Lecture notes: changing a minibinder against a ribbon-helix-helix protein

The target is a ribbon-helix-helix domain-containing protein from Thalassobaculum, and the binder is a 63-residue minibinder.

Target sequence: MQEADLNSDGKNRHRLRRNVTIGERRTSVSLEGHVWLGLSDVCQREAIDIDALCTEVDRRRVRSSMSSALRVFLLLYFRGLAEAIGNHHAAGRPDGAGHLAMALDVFSAGEQLREAA
Starting binder, the first working design: MTKKEIFKEFKKDVEKYSSNPQFYKLLFGDLIDNDDVDDILEFFKINDKDMYKIIKKYKDKLQ

Folding the sequences together gives this model.
């Protein structure tokens, strides 16, 4: 019964644990189902598997937990996607023009600023 | 103000910044996890003040 399983929402947070491979290591990540769906959506759009996506986020992570880093990345990605649709400007360039690369760059820059603060 | 009214106001604020309704859903997942919410607020406080203000405003109204 889902309502019984969501006993804290008033603080009901139901994370799904999934194993991902980051580099050569197998790591467990826990996120809500809708966050996993967001990551899957990025993977389909960018033709990248979940292990590779998580690896790219982890490489740029400094202060954030892995779950927080993935959430911030998703927010940056989907906001950037909405802006790019309006502009149609730099799509498809591998070395700095794609939506994935831009979101990763913004995340990386933000992590560096957080560390320096 | 009720929680329903707060959510309606928050949705209007988010729609000014994004036409993508999944963006709003991703933000709300973060309010369930206090540790993640604090990290996200700190990230945007430095990196995107408009996003920070929207999330902070809504979090403050729900407490």
């Amino acid at each position: 019964m889902q309502e019984a399983d969501l006993n804290s929402d008033g603080k009901n947070r139901h994370r799904l644990r999934r194993n991902v491979t980051i580099g050569e290591r197998r790591t467990s990540v826990s996120l809500e189902g809708h966050v996993w769906l967001g990551l899957s959506d990025v993977c389909q759009r960018e033709a990248i598997d979940i292990d590779a996506l998580c690896t790219e986020v982890d490489r740029r992570r400094v202060r954030s937990s892995m779950s927080s880093a993935l959430r911030v990345f998703l927010l940056l990605y989907f906001r950037g996607l909405a802006e790019a649709i309006g502009n149609h400007h730099a799509a498809g360039r591998p070395d700095g023009a794609g939506h994935l690369a831009m979101a990763l760059d913004v995340f990386s820059a933000g992590e560096q600023l957080r560390e320096a603060a | 103000m009720t929680k329903k009214e707060i959510f309606k106001e928050f949705k209007k604020d988010v729609e000014k910044y994004s036409s993508n309704p999944q963006f709003y859903k991703l933000l709300f997942g973060d309010l369930i996890d206090n540790d993640d919410v604090d990290d996200i607020l700190e990230f945007f406080k430095i990196n995107d003040k408009d996003m920070y203000k929207i999330i902070k405003k809504y979090k403050d109204k729900l407490q």

The interfaces were generated by a model and the binding effects predicted by scoring them; nothing here was measured.

The first mutant carried one change, D36L, in the binder's loop between helices 2 and 3. It was predicted to bind worse than the working design, which stayed as it was. D36 had formed salt bridges with the target's R15 and R71 and hydrogen bonds with S67 and S68. Leucine has no charge to offer those arginines, a likely reason for the drop, though the model could not place the mutant reliably.

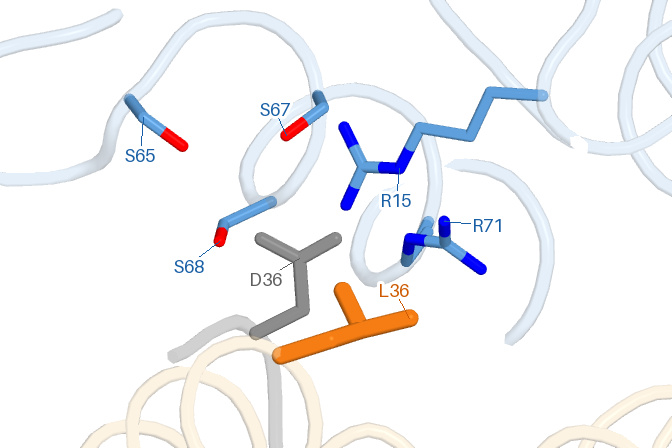
D36L laid onto the earlier design's pose, with the old side chain in gray, the new one in orange and the target's R15, S67, S68 and R71 among the residues in blue. Each close-up shows one of several predicted models, with close polar atoms joined by dashes; some don't hold up in repeat predictions, and the text doesn't count them.

The next mutant combined L27F in helix 2 with E42H and F43M in helix 3. It underperformed the working design in silico and was dropped. L27 had rested against the target's L75, E42 had only grazed R114, and F43 had covered V72, L76, F107, G110 and R114. No dependable pose came back, so the new contacts are unknown, and the three changes cannot be told apart.

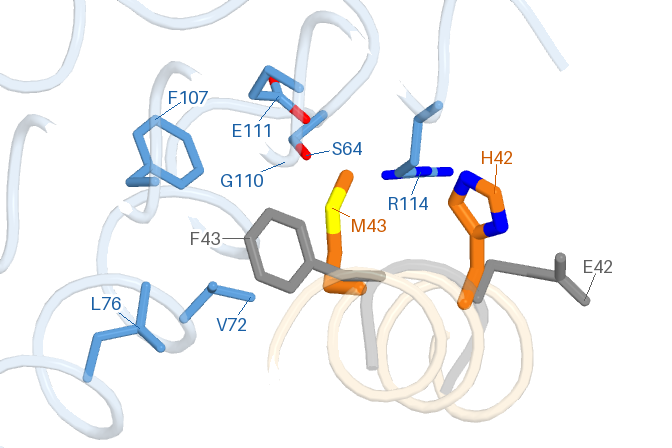
F43M and E42H laid onto the earlier design's pose, near the target's V72, L76, F107, G110 and R114.

L27H then tested position 27 alone. By the score this mutant was far inferior, and the working design was kept. The lost partner was again L75 on the target. Histidine is more polar than leucine, which probably suits a leucine neighbor poorly, but the pose was too uncertain to show what replaced the contact.

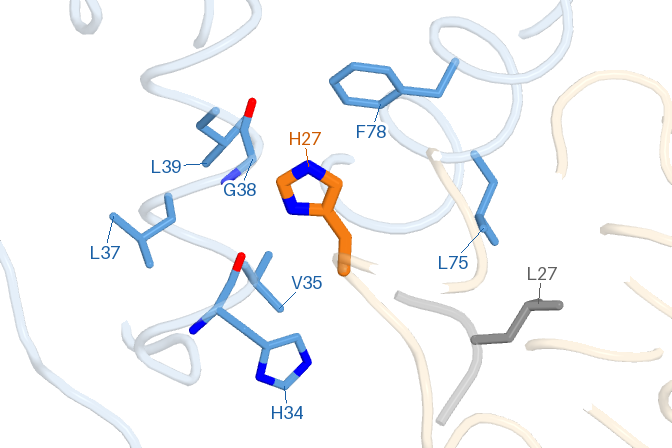
L27H laid onto the earlier design's pose, near the target's H34, V35, L75 and F78.

Another mutant paired L27M with D39N, the latter in helix 3. The model rated it much less likely to bind, so neither change was carried forward. D39 had bridged to the target's R114 and hydrogen-bonded to S68. Asparagine is neutral and cannot keep that salt bridge, which may have contributed. The placement was unreliable, and the share owed to L27M is unknown.

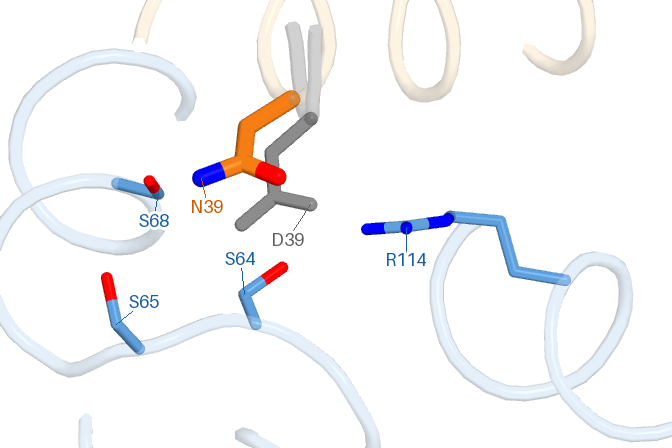
D39N laid onto the earlier design's pose, near the target's S65, S68 and R114.

D30K in helix 2 and D48N in the loop after helix 3 came next, together. The mutant was predicted to bind far worse, leaving the working design unchanged. D30 had paired with the target's R71, and D48 with R79. Lysine puts a positive charge where a negative one had faced an arginine, and asparagine removes a charge; either could have hurt. Again the mutant had no trustworthy pose.

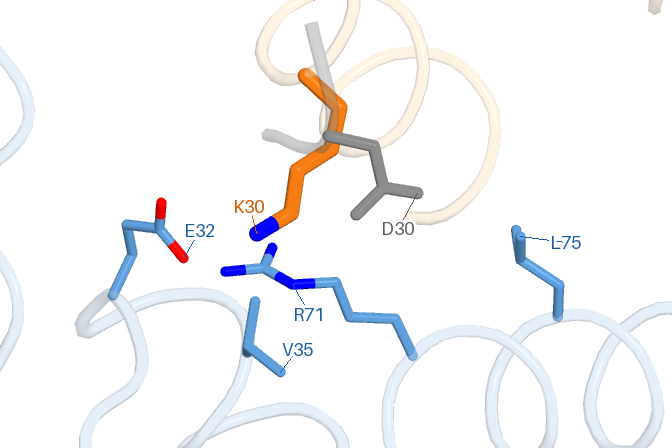
D30K laid onto the earlier design's pose, near the target's E32, V35, R71 and L75.

The following mutant joined S19P, in the loop before helix 2, to Q22M, near the start of that helix. It outperformed the working design in silico and replaced it. Neither original residue had a steady contact. P19 now brushed the target's A82, while M22 lay against D41 and F78. Methionine's nonpolar side chain suits F78, a plausible part of the gain. Elsewhere, the binder's F7 met E3, Y17 hydrogen-bonded to R79, and N34 reached R71.

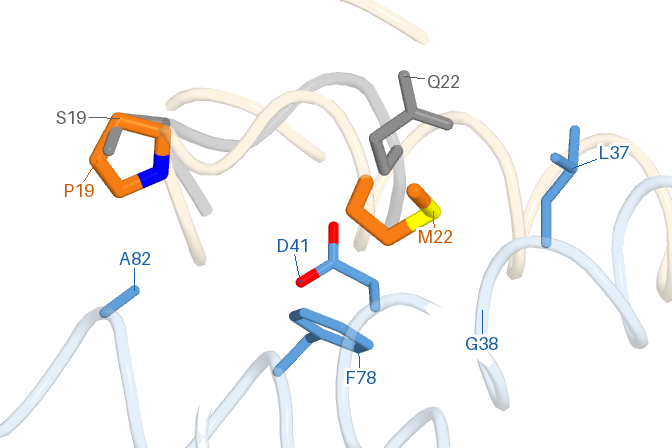
Q22M and S19P, near the target's D41, F78 and A82.

On that design, a mutant brought in D35A in the loop after helix 2, with I46V and N47I in helix 3. The modelled interface improved, and all three changes were kept. A35, like D35, had no steady contact. V46 touched the target's L113 as well as R114. I47 gave up a hydrogen bond to the backbone of G110 for light contacts with V106, G110 and L113, where a nonpolar side chain may fit better. F7 lost E3 and E42 lost its salt bridge with R114, so the contacts give only a partial explanation.

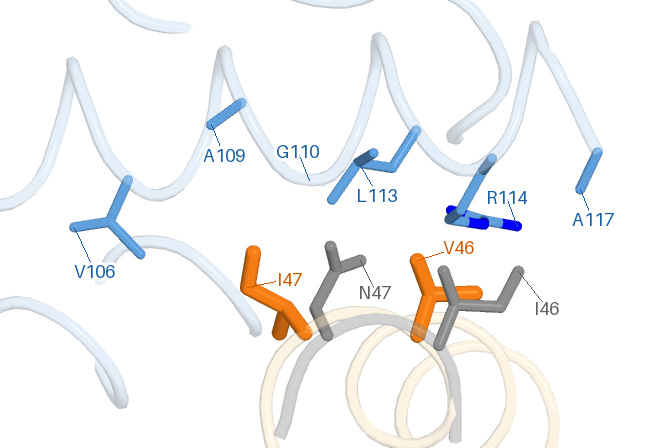
N47I and I46V, near the target's V106, G110, L113 and R114.

Next came F23W and D33N in helix 2, with N34P in the loop that follows. This mutant was far less likely to bind, by the model, and the working design stood. F23 had lain across the target's L75, F78 and R79; W23 kept L75 and R79 but lost F78. N33 gained a hydrogen bond to R15, and position 34 touched nothing before or after. The lost F78 contact may matter, but no single change can be blamed.

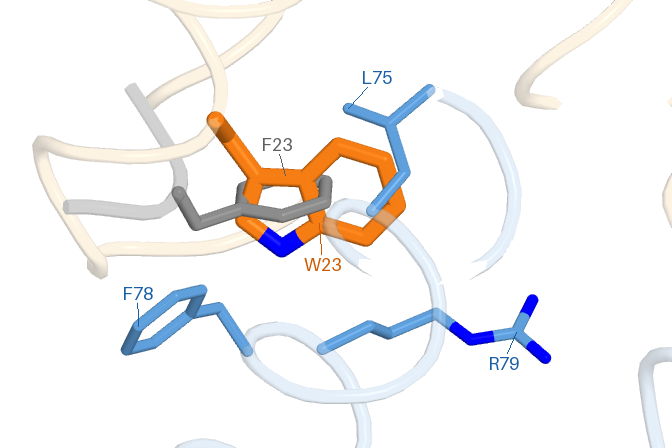
F23W, near the target's L75, F78 and R79.

F43T was tried alone in helix 3. The mutant was superior by the score and became the working design. This is surprising from the contacts: F43 had covered the target's V72, L76, F107, G110, E111 and R114, whereas T43 kept only V72. Some neighbors changed partners. N20 gained a hydrogen bond to the backbone of F78, L26 moved from F78 to L75, and A35 met R71, while I40 lost R71 and F44 lost L75. These shifts do not clearly account for the improvement.

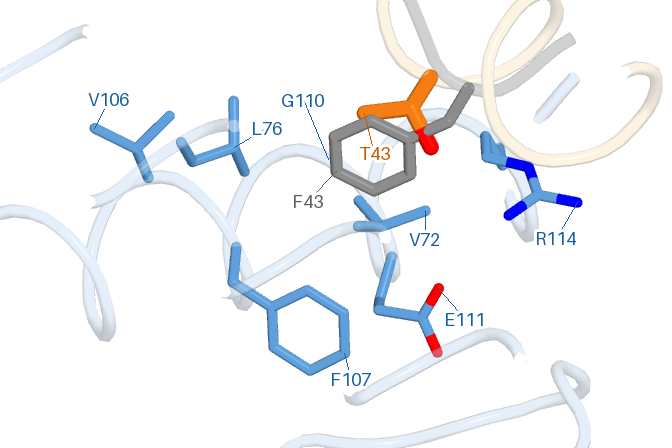
F43T, near the target's V72, L76, F107, G110 and R114.

The next mutant held F28Y in helix 2 with T43I and F44L in helix 3. Its modelled interface deteriorated badly, and it was set aside. Position 28 touched nothing either way. I43 added the target's R114 to V72, but L44 lost L76 and R79 and only grazed L75. The whole binder also settled differently: N20 lost its hydrogen bond to F78 and P19 its contact with A82. With that shift, the cause cannot be assigned to one change.

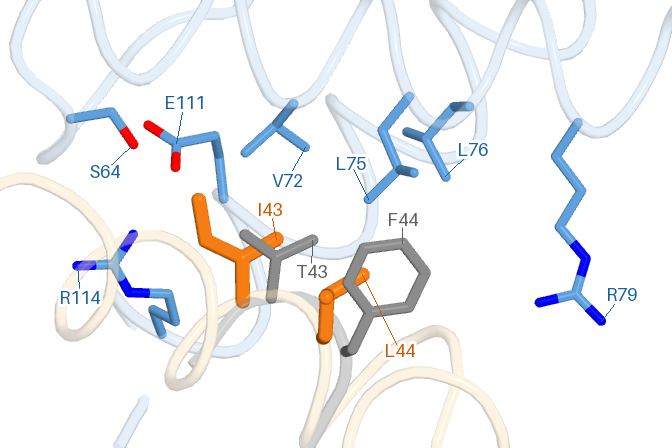
T43I and F44L, near the target's V72, L75, L76, R79 and R114.

M22F and D33Y in helix 2 were then combined with V46Y in helix 3. The mutant was predicted to bind worse, so the working design remained. F22 still met the target's F78, and Y46 touched R114 as well as L113. Y33 exchanged R13 for N12, E32 and H34. Tyrosine lacks the negative charge that suits R13, one possible cost; the added contacts did not bring a better prediction.

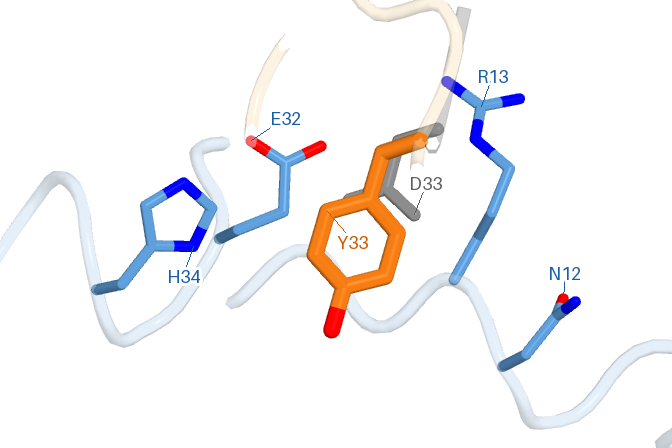
D33Y, near the target's N12, R13, E32 and H34.

Another mutant carried F23I in helix 2 and D36M in the following loop. It underperformed by a wide margin in silico and was not adopted. F23 had covered the target's L75, F78 and R79, and D36 had bridged to R15 and R71. Isoleucine is not aromatic and methionine is uncharged, so either swap could have cost something. The model gave no reliable arrangement to settle it.

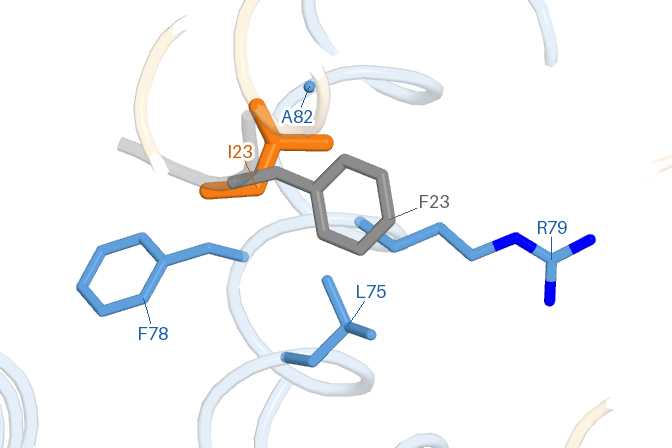
F23I, near the target's L75, F78, R79 and A82.

G29N and D30F, neighbors in helix 2, were changed together. By the model this mutant was more likely to bind, and it became the working design. N29 reached the target's H34, where G29 had touched nothing. F30 gave up D30's salt bridge with R71 but lay against V35, R71 and L75; its large nonpolar ring plausibly suits V35 and L75. L26 regained F78, while D36 lost its bridge to R15 and D39 its packing against R114.

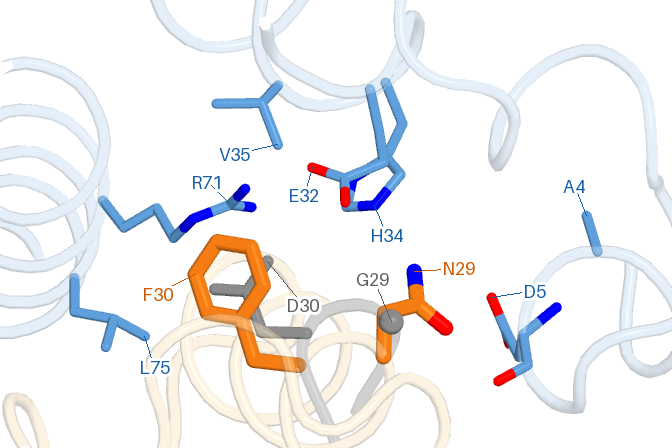
D30F and G29N, near the target's H34, V35, R71 and L75.

F7K in helix 1 was joined by F44Y in helix 3. The mutant was inferior by the score, and the working design was retained. F7 had rested on the target's L6, but K7 touched nothing steadily; a charged lysine is a poor match for leucine. Y44 held L76 but lost R79. New contacts from F30 to H34 and from I47 to L76, plus a hydrogen bond between T43 and R114, did not offset the predicted loss.

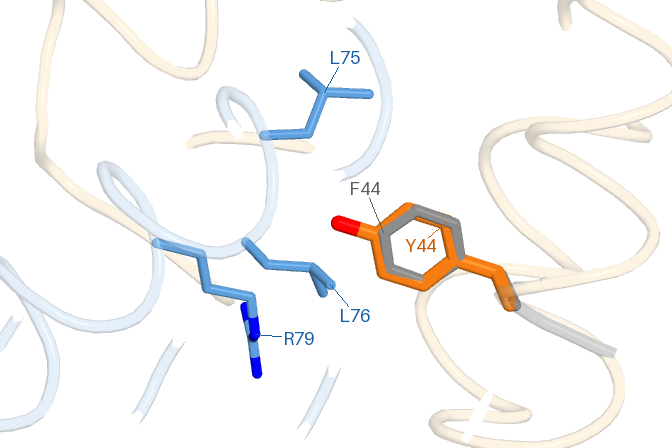
F44Y, near the target's L75, L76 and R79.

F7I, P19L and L27I, spread over helix 1, the next loop and helix 2, made up another mutant. It was predicted to bind far worse and went no further. I7 lost the target's L6 and L19 lost A82, while I27 still met L75. N20's hydrogen bond to the backbone of F78 also disappeared. Isoleucine is smaller than phenylalanine, which may explain the lost L6 contact, but the size of the fall cannot be divided among the changes.

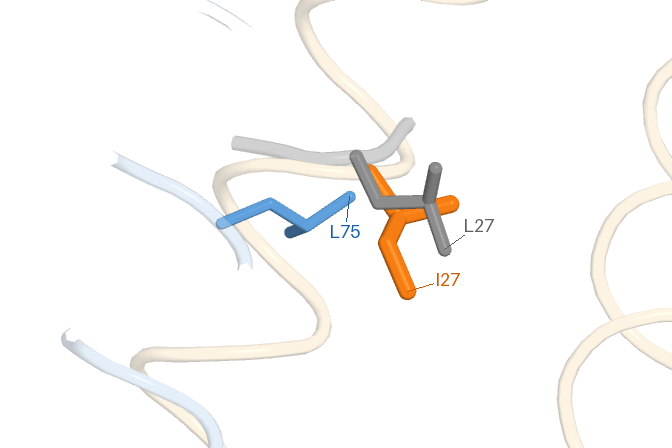
L27I, near the target's L75.

M22W and F23I sat side by side in helix 2. Their modelled interface was much poorer, so the working design was untouched. W22 lost the target's F78 and merely skimmed D41. I23 kept R79 but lost L75 and F78, and N20 dropped its hydrogen bond to F78's backbone. Losing so much nonpolar contact around F78 probably contributed, though the two changes were not separated.

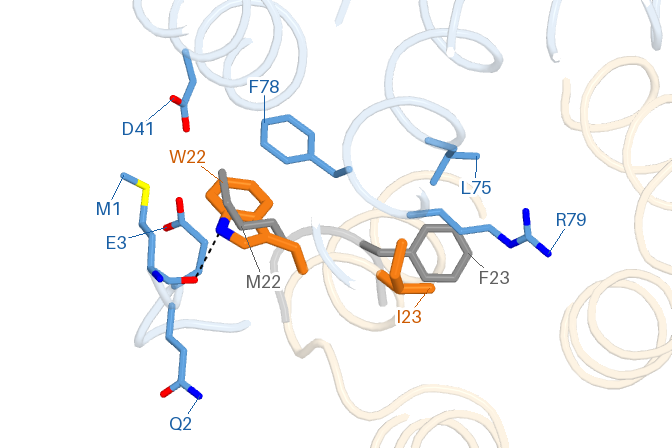
M22W and F23I, near the target's D41, L75, F78 and R79.

I47Y, in helix 3, was a single change. The mutant was less likely to bind, by the model, and I47 stayed. Y47 made fuller contact with the target's L76, R79 and V106 than I47's light touches. Yet L26 lost F78, F44 lost R79 and D39 lost its packing on S68. Tyrosine's larger side chain may have disturbed these neighbors, although gains elsewhere make that tentative.

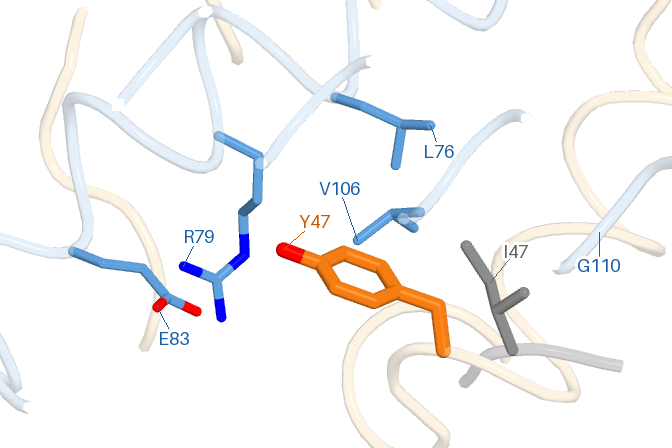
I47Y, near the target's L76, R79, V106 and G110.

L26V and D33N, both in helix 2, were tested together. This mutant was far inferior by the score and was rejected. L26 had covered the target's L74, L75 and F78; the smaller V26 lost L74. D33 had bridged to R13 despite lying close to the like-charged E32, and neutral N33 only grazed H34. Both losses fit the prediction, but their shares are unknown.

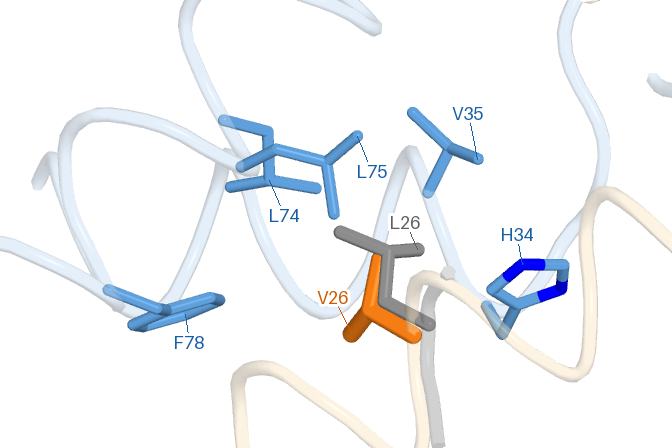
L26V, near the target's L74, L75 and F78.

K25R, in helix 2, kept the positive charge. The mutant was predicted to bind about as well as the working design and was not carried forward. K25 had paired with the target's D5, whereas R25 rested on Q2 instead. N20 also gained contact with F78, which may have balanced the lost salt bridge.

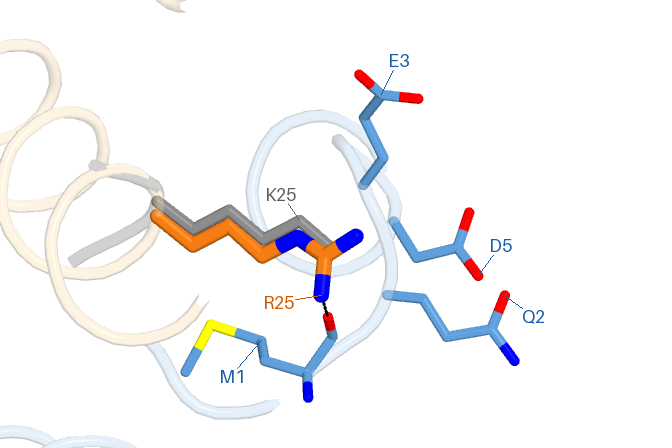
K25R, near the target's Q2, E3 and D5.

The best design overall was therefore the one that took in G29N and D30F. It also carries S19P, Q22M, D35A, F43T, I46V and N47I, and is predicted to bind far better than the starting binder.

Final binder: MTKKEIFKEFKKDVEKYSPNPMFYKLLFNFLIDNADVDDILETFKVIDKDMYKIIKKYKDKLQ

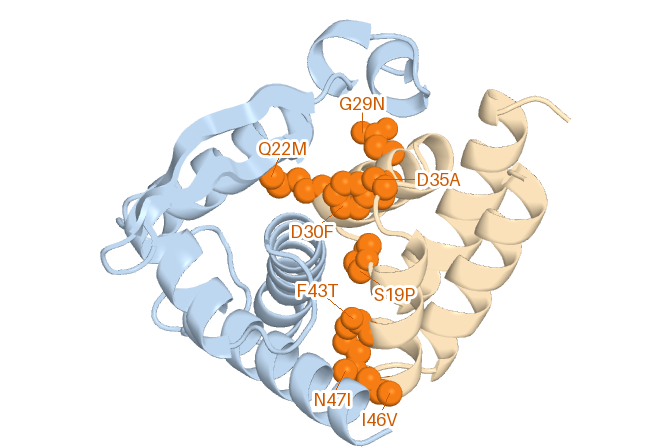
The whole final complex, with the target in pale blue, the binder in pale orange and the side chains that differ from the start as orange spheres.

What does this target want from a binder? The predictions favor a nonpolar face on helix 2. F23, L26 and L27 meet the target's L74, L75 and F78, with M22 beside them and F30 reaching V35 and L75. Every replacement tried at 23, 26 and 27 accompanied a predicted loss, but only L27H was tested alone. F7 on L6 and F44 on L76 and R79 also look worth keeping, on less certain evidence.

The target's arginines favor acids: D36 for R71, D39 for R114, D33 for R13 and D48 for R79. Only D36L isolates one of these. An acid is not needed everywhere, since F30 replaced D30 in an improved design, but lysine there is best avoided. At position 25, lysine and arginine scored alike.

On helix 3, bigger is not better: T43 was favored over phenylalanine and I47 over tyrosine, each in a single-change test. The broader advice is to match nonpolar side chains to the leucines and F78, keep acids near the arginines, and not to count extra contacts as proof of better binding.